# Side-chain replacements in a nanobody against a CheY-like response regulator

The starting design was a nanobody (VHH) of 117 residues, modelled against a response regulator from Nitrososphaerota that has CheY-like receiver, AAA-type ATPase and DNA-binding domains. The sequence used may represent just one domain. Every structure and outcome below was computed, and nothing was measured.

Target sequence: MVVDDEPDVVFTIKKVLESDGFEVDAFYDSDLALKRFKGGLYDLLILDVRMPVMNGFELYAKLQDIDDKIKVIFMSALSDLEEYEMAGKEEDPRRRKRHFIQKPVGNKDLIERVNTLLSF

Starting nanobody: QVQLVESGGGLVQAGDSLRLSCAASGRTFDIDALGWFRQAPGKERERVASIYIEYGLEDYADSVKGRFTISRDNAKRTLYLQMNTLKPEDTAVYYCAALDSSFRIYWGQGTQVTVSS

In silico complex, binder last:
């Protein structure tokens, strides 16, 4: 599942991952992603950190309540990474899953990181 | 850099139990996941079991569920694999692996496990 409020980003990630044989459900809206999420359906979440209404960390916390085995990659600009790492480190379970990708990310680099994480 | 050293491999009979150990040293503060992998002759390396350190999230290959248990001792920086009810199909080189926050995988040297009928 890929969630990012920027449609061009979501479309690009979906296409890149599908070209490598992945099945991708893509959403522009955290609330819709939460409503459509089904426990046991997904192997990996790719979540943008900065989203309106419900940010990527808040979405992950709610999805993890449904499926506690779900893996995540957060996508963020560098400045957002530093802010969120400091603010959520002790109190937010999603901070314990420390796999971030700084935007922009190259197609090959994205595929390699997804495959590396899924190999565990 | 993290360094991983496996021990506890050997030759056993089918139905026996064996416990593998993996000692981790060096820079371990940014390690997010640990795992056991194995490679049988003529086969690709496969994941056996993994643990995500912060949540204790464990995952197992279907072929070992109910027989193998991954665990760790945080104080000793040691990862374990308890292997019960061993089968000849479990014969492989077993590797300890670590995944850091930068998506890098570190591998141990491997330890041979041979299960005879």
């Amino acid at each position: 599942m890929v969630v990012d409020d920027e449609p061009d980003v979501v479309f690009t990630i979906k296409k890149v991952l599908e070209s490598d044989g992945f099945e991708v459900d893509a959403f522009y809206d955290s609330d819709l992603a939460l409503k459509r999420f089904k426990g046991g359906l997904y192997d990996l979440l790719i979540l943008d950190v900065r989203m309106p209404v419900m940010n990527g960390f808040e979405l992950y916390a709610k999805l993890q309540d449904i499926d506690d085995k779900i893996k995540v990659i957060f996508m963020s600009a560098l400045s957002d990474l530093e802010e969120y790492e400091m603010a959520g480190k002790e109190e937010d379970p999603r901070r314990r899953k420390r796999h971030f990708i700084q935007k922009p990310v190259g197609n090959k680099d994205l595929i390699e990181r997804v495959n590396t994480l899924l190999s565990f | 850099q993290v360094q991983l050293v496996e021990s506890g491999g050997g030759l056993v009979q089918a139905g026996d139990s064996l416990r593998l150990s993996c000692a981790a040293s060096g820079r371990t503060f940014d390690i997010d996941a640990l795992g056991w992998f194995r490679q049988a002759p003529g086969k690709e390396r496969e994941r056996v079991a993994s643990i995500y350190i912060e949540y204790g999230l464990e995952d197992y290959a279907d072929s070992v569920k109910g027989r193998f248990t991954i665990s760790r001792d945080n104080a000793k920086r040691t990862l374990y694999l308890q292997m019960n009810t061993l089968k000849p199909e479990d014969t492989a080189v077993y590797y300890c692996a670590a995944l850091d926050s930068s998506f890098r995988i570190y591998w141990g040297q491997g330890t041979q496990v041979t299960v005879s009928s």

Residues are numbered sequentially along each chain, without an antibody numbering scheme.

The nanobody sat over the target's last residue, F120. Binder residues A33, F37, R47, A97, L99 and I105 surrounded it, while R47 and S50 hydrogen-bonded to its backbone. In CDR3, F103 lay across the neighbouring strands and helix, and the backbone of D100 bonded to target H99. In CDR1, D32 paired with target R98. In CDR2, Y52 and L57 rested on target K71 and K69, respectively.

Each variant was made from the running best, initially this design, and compared with it.

## F29Y

Binder F29, in CDR1, only grazed target R98. Replacing it with tyrosine had no appreciable predicted effect, and the starting design was retained. Y29 formed no lasting contact with the target, so the added hydroxyl apparently found no partner.

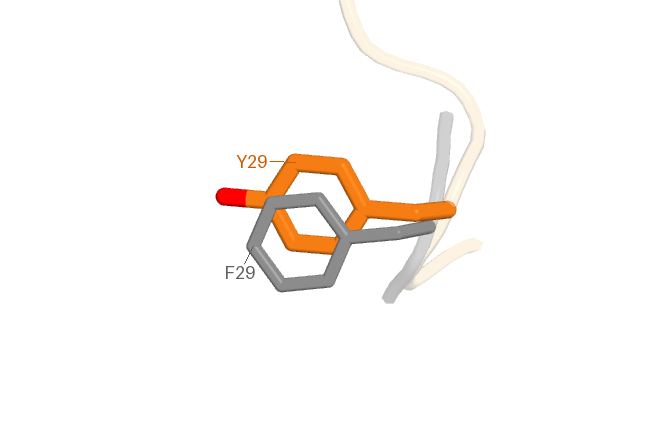
F29Y, with no target residue near enough to draw; in the close-ups the old side chain is gray, the new one orange and target residues blue. Throughout, dashed lines are the polar contacts of just the one model drawn; the text counts only contacts that most of the models share.

## F103L

Binder F103 lay against target I73, H99, I101, R113 and L117, a surface spanning strand, loop and helix. The leucine variant was expected to be a weaker binder and was set aside.

L103 kept most of these neighbours but no longer reached I101. The backbone of binder S102 gained a hydrogen bond to target R113, but R47 lost its bond to target F120, and Y52 and L57 left the target's lysines. A smaller side chain probably filled this broad patch less well than the ring, letting the nanobody shift.

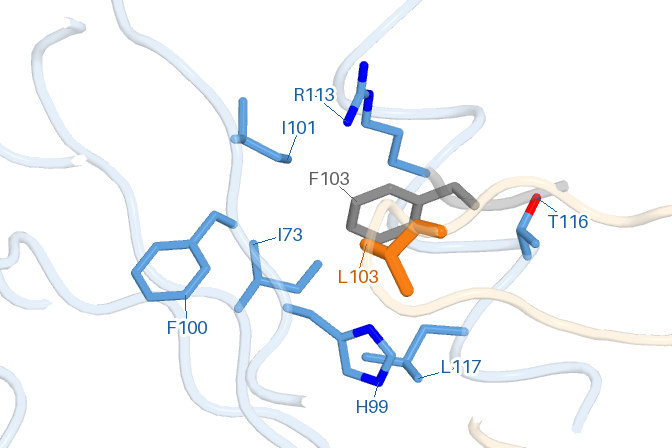
F103L beside target I73, H99, I101, R113 and L117.

## F29L

Leucine next replaced binder F29, with its faint touch on target R98. The calculation neither favored nor disfavored the variant, and the running best stood. Like tyrosine, leucine made no persistent target contact, suggesting that the ring at this position contributed little.

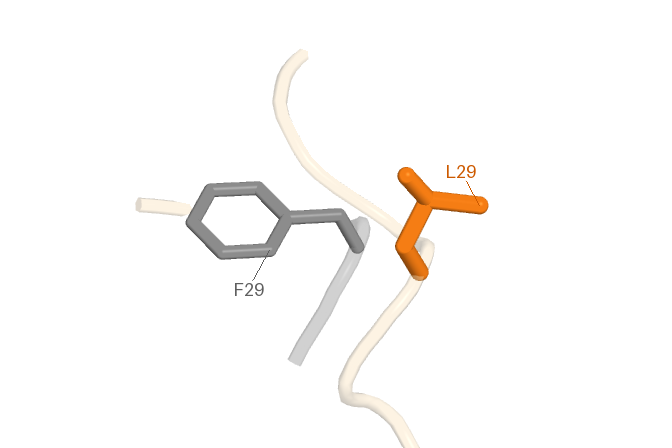
F29L, with no target residue close enough to be shown.

## D30W

Binder D30, also in CDR1, barely reached target R98. With tryptophan in its place, predicted binding was about the same, and the replacement was not kept. W30 leaned on target R96, while binder D32 met target K97 and binder E54 met R94. Packing against such long, flexible side chains may be worth little.

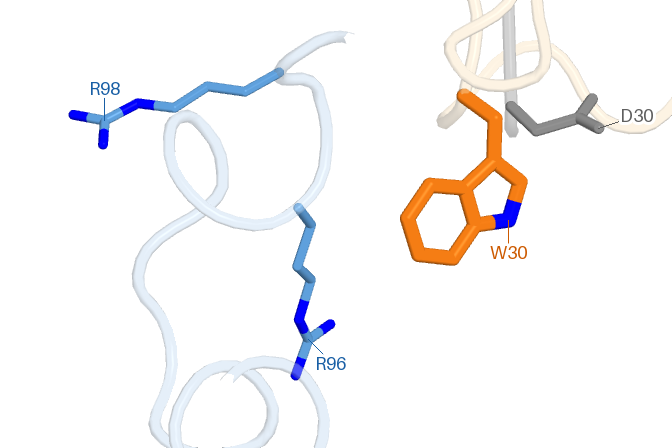
D30W with target R96 and R98.

## S101R

Binder S101, in CDR3, brushed target R98 and H99. The predicted effect of arginine here was neutral, leaving the running best unchanged. R101 lay against target K97, and binder Y55 came to rest on R98. Any benefit of that packing may have been offset by bringing a positive charge to an already basic segment.

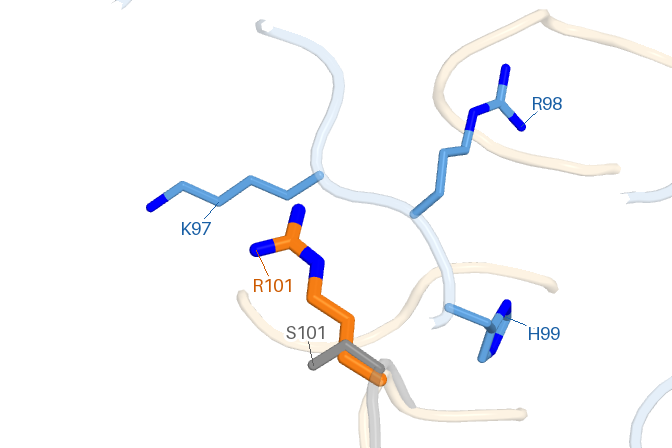
S101R with target K97, R98 and H99.

## E58V

Binder E58, in CDR2, had no regular partner on the target. The valine variant was expected to bind about as well as the running best and was not adopted. V58 just reached target K69, while binder E54 picked up target R94 and binder L57 picked up K71. The position seemed too peripheral for its charge to matter much.

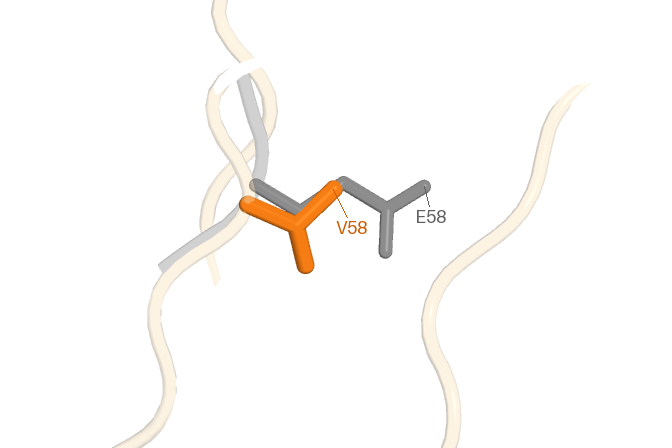
E58V, with no target residue within drawing distance.

## L34M

Binder L34, in CDR1, was only marginally in contact with target F120. The calculation was indifferent to methionine, so leucine stayed. M34 touched F120 just as lightly, consistent with an exchange of similar hydrophobic residues outside the main contact surface.

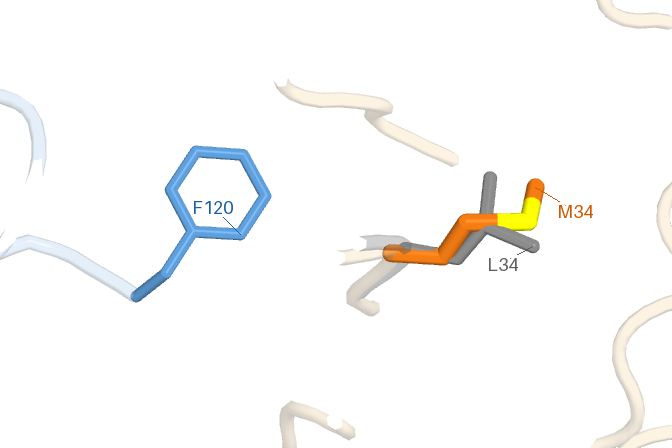
L34M near target F120.

## I105M

Binder I105, in CDR3, was pressed against target T116 and F120. Methionine here was strongly disfavored by the calculation and was discarded. The variant could not be placed on the target with confidence, so no new contacts could be assigned. Isoleucine branches at its β-carbon and holds its bulk near the backbone, and a longer, more flexible chain plausibly supported F120 less well.

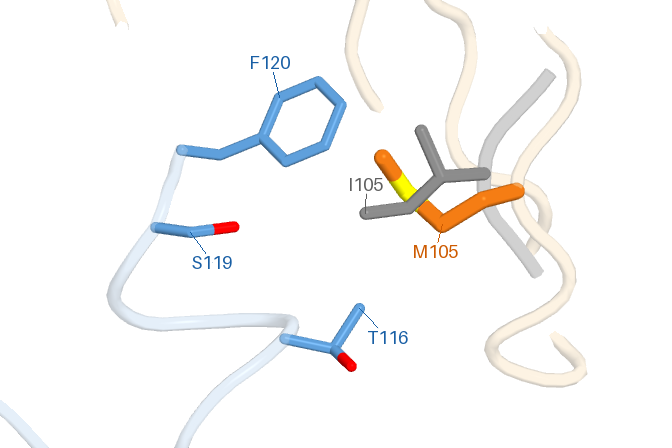
I105M with target T116, S119 and F120.

## F103T

Threonine replaced binder F103, the ring covering target I73, H99, I101, R113 and L117. The predicted effect was negative, and phenylalanine was retained. No reliable bound arrangement emerged. Taken with the leucine variant, this suggested that the patch needs a large hydrophobic side chain, which small, polar threonine cannot supply.

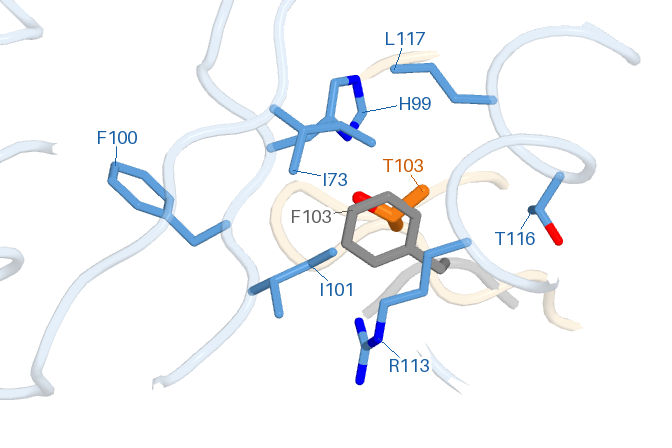
F103T amid target I73, H99, I101, R113 and L117.

## L99H

Binder L99, in CDR3, sat against target L117 and F120. With histidine there, the nanobody was expected to be a weaker binder, and the variant was dropped. Its position on the target was uncertain, so the explanation is tentative: a polar ring probably fits poorly between hydrophobic side chains.

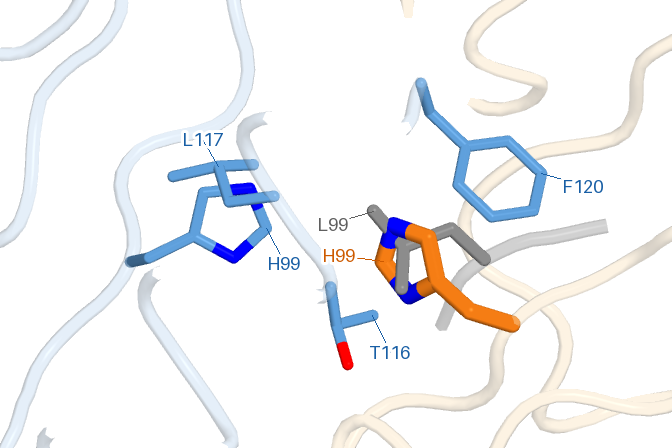
Binder L99H with target H99, T116, L117 and F120.

## D32N

Binder D32 lay against target R98 and H99, forming a salt bridge with the first and a hydrogen bond with the second. Asparagine was favored by the calculation, and this variant became the running best.

N32 gave up R98 but kept its hold on H99, and it now both touched target K97 and hydrogen-bonded to its backbone. In CDR2, E54 met target R94, Y55 met Y60 and L57 met K71. Asparagine is nearly the shape of aspartate, but its amide can donate a hydrogen bond. That may have seated CDR1 better than an exposed salt bridge did.

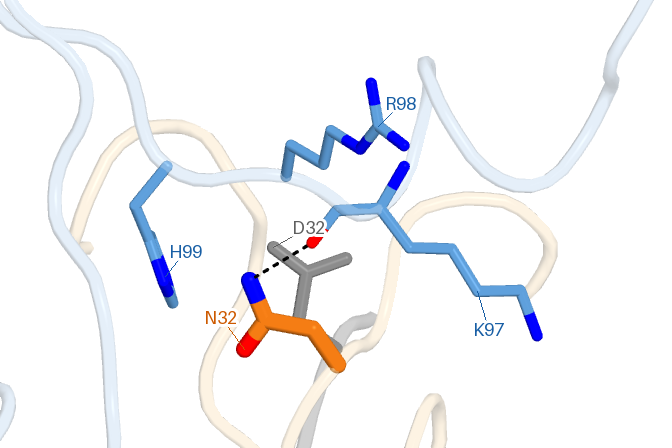
D32N with target K97, R98 and H99.

## F29D

In the running best, binder F29 lightly touched target K97. The aspartate variant was expected to be a stronger binder, making D32N+F29D the new running best.

The backbone of D29 hydrogen-bonded to target R96, and binder E54 moved from R94 to R96. Binder N32 lost its packing on K97 and its hydrogen bond to H99. An acid plausibly suited the basic stretch from target R94 to R98, offering an attraction that tyrosine and leucine could not. However, the new bond used the backbone, and those earlier variants lacked N32, so the role of charge remained an inference.

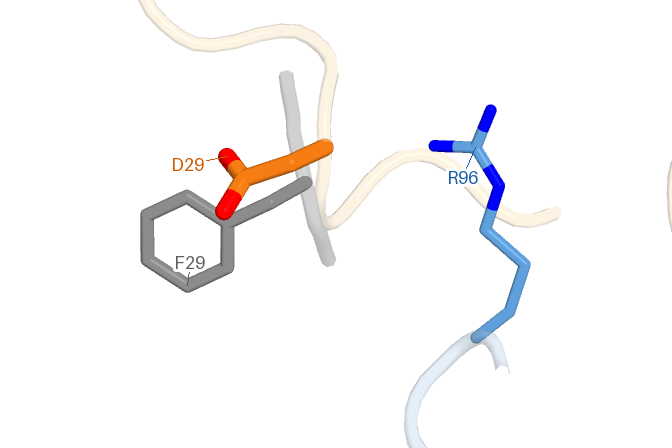
F29D with target R96.

## Y52K

Binder Y52, in CDR2, now hydrogen-bonded to target H99 and touched L117. Lysine left predicted binding essentially unchanged and was not carried forward. K52 bonded to the backbone of target I70, and binder E54 formed a salt bridge with R98. Meanwhile S50 lost its packing on target F120, E54 on R96 and Y55 on Y60. The gains and losses appeared to cancel.

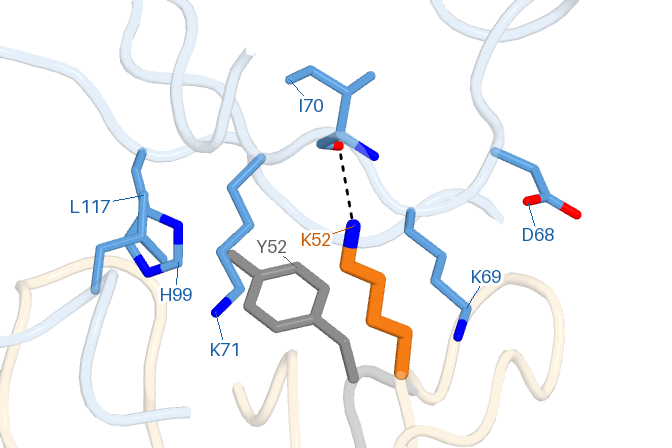
Y52K with target D68, K69, I70, K71, H99 and L117.

## I105Y

Tyrosine replaced binder I105, which still rested on target T116 and F120. The calculation disfavored this variant, and it was not kept.

Y105 touched the same residues and added a hydrogen bond to the T116 backbone. Binder F103 also reached T116, but binder L99 lost target L117. The ring probably crowded the hydrophobic cluster, at a cost the new bond did not repay. Like methionine, tyrosine extends farther than isoleucine and lacks its β-branch.

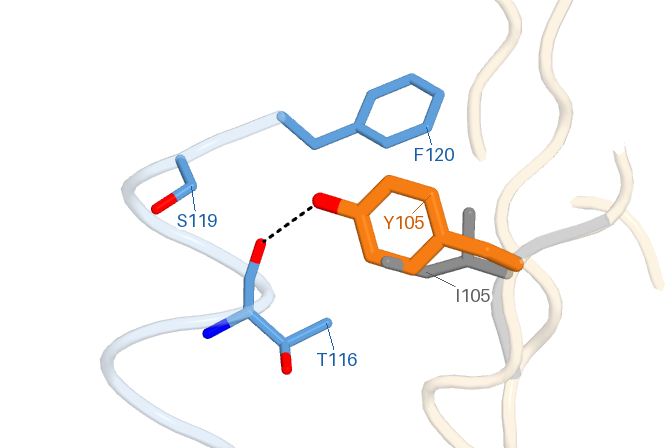
I105Y with target T116, S119 and F120.

## L34M on D32N+F29D

Methionine again replaced binder L34, which still only skimmed target F120. The predicted effect was negligible, and the running best remained D32N+F29D. M34 was no more engaged than leucine, and binder Y52 lost contact with target L117. The position thus tolerated methionine in both backgrounds.

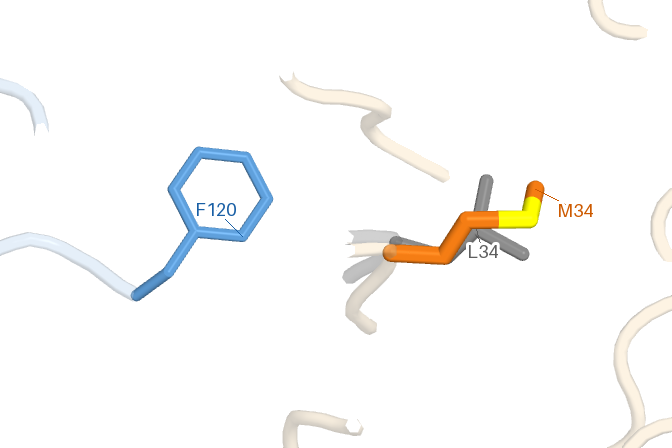
L34M in the D32N+F29D background, near target F120.

## T28N

Binder T28, in CDR1, hydrogen-bonded through its backbone to target R96. The calculation showed no real preference between threonine and asparagine, so threonine stayed. N28 had no stable target contact, and binder E54 also let go of R96. These contacts at the rim were apparently dispensable.

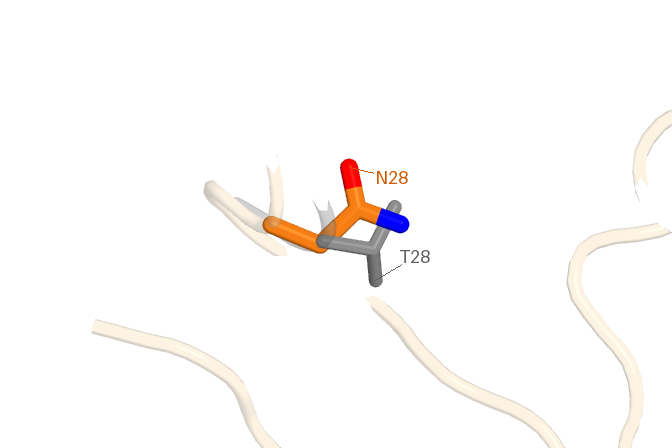
T28N, with no target residue near enough to appear.

## Y55N

Binder Y55, in CDR2, leaned on target Y60. The predicted effect of asparagine was positive, and D32N+F29D+Y55N became the running best.

N55 lay against target D68 and hydrogen-bonded to the backbone of both D68 and I70. Binder Y52 gained a bond to the backbone of target V72, E54 moved from target R96 to Y60, and N32 regained K97. The short amide probably let CDR2 settle against the target's loop, where exposed backbone groups offered polar partners.

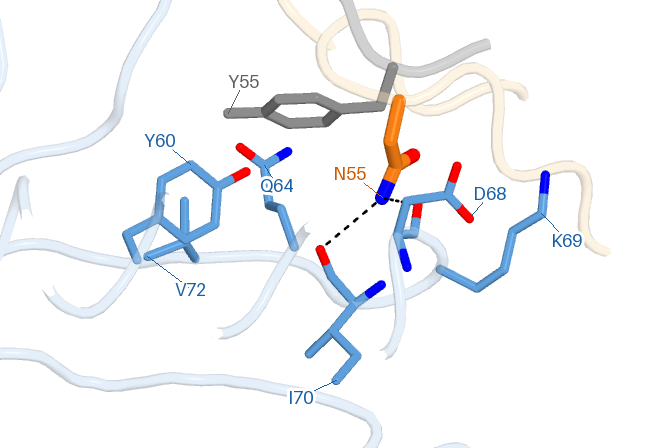
Y55N with target Y60, Q64, D68, K69, I70 and V72.

## A33I

Binder A33, in CDR1, presented its methyl group to target F120. The isoleucine variant was expected to be a much weaker binder and was rejected.

I33 still touched F120, but binder Y52 lost both its bond to target V72 and its packing on L117. Binder R47 moved away from the like charge of target K71, which evidently did not compensate. There was probably no room for extra bulk beside F120 without displacing the neighbouring contacts.

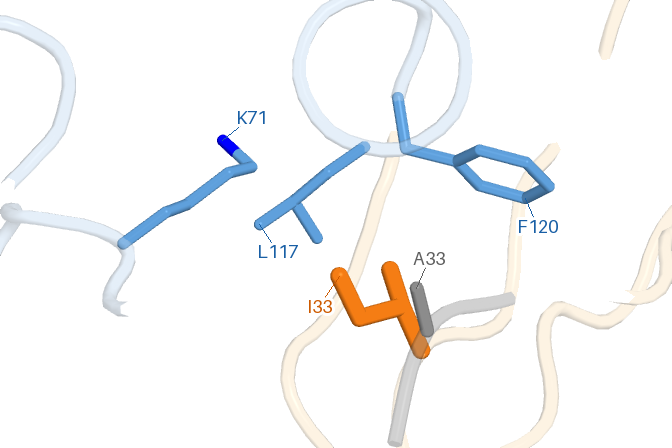
A33I with target K71, L117 and F120.

## I105V

Valine replaced binder I105, the partner of target T116 and F120. This variant was expected to bind about equally well, and isoleucine was retained. V105 lost T116 but stayed on F120. Since methionine and tyrosine had both been disfavored, a compact, β-branched side chain against F120 seemed to matter more than reaching T116.

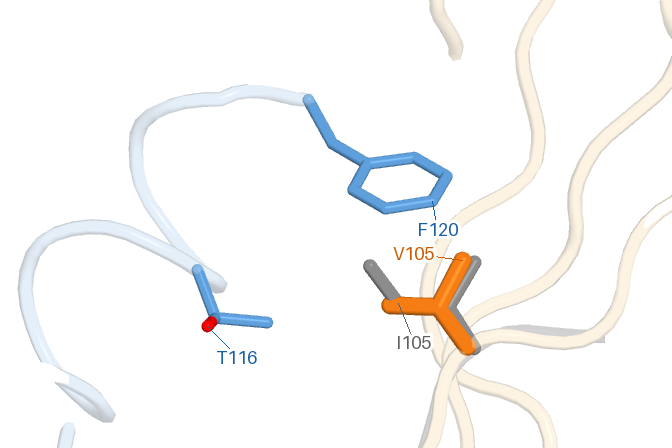
I105V with target T116 and F120.

## D32N+F29D+Y55N

The best design overall carried D32N+F29D+Y55N. It was expected to be a much stronger binder than the starting design, and its interface was modelled with confidence.

Final nanobody: QVQLVESGGGLVQAGDSLRLSCAASGRTDDINALGWFRQAPGKERERVASIYIENGLEDYADSVKGRFTISRDNAKRTLYLQMNTLKPEDTAVYYCAALDSSFRIYWGQGTQVTVSS

The hydrophobic residues around target F120 were unchanged, and all the retained replacements lay in the polar surroundings. In the final model, binder D29 formed a salt bridge with target R96, N32 bonded to H99 and the K97 backbone, and N55 held the backbone of D68 and I70. Binder E54 and D59 formed salt bridges with target R98 and K71, respectively.

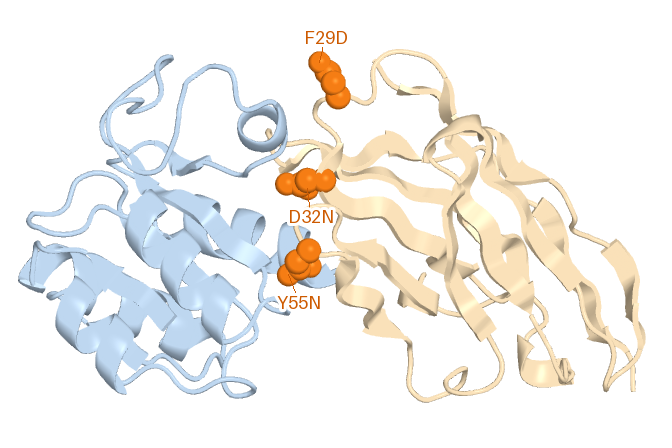
The final complex, with the target pale blue, the binder pale orange and the side chains that differ from the start as orange spheres.

## What the predictions favor at this target

The predictions favor a close-fitting hydrophobic pocket for target F120 and its neighbour L117. On the binder, that means a small alanine at 33, a nonpolar leucine at 99, and isoleucine or valine at 105. Position 103 calls for a large ring such as phenylalanine to cover the patch around target I73, H99 and I101. Binder F37, R47, S50 and A97 also line the pocket, but they were not varied.

Around this core, the predictions favor short polar side chains: asparagines at binder 32 and 55 to bond with exposed target backbone, and aspartate at 29 facing the basic R96. The replacements tried at 28, 30, 34, 52, 58 and 101 made little computed difference.

The changes to avoid are added bulk at binder 33, longer side chains at 105, a polar ring at 99 and smaller side chains at 103. In these models, an extra hydrogen bond did not make up for disturbed packing in the core.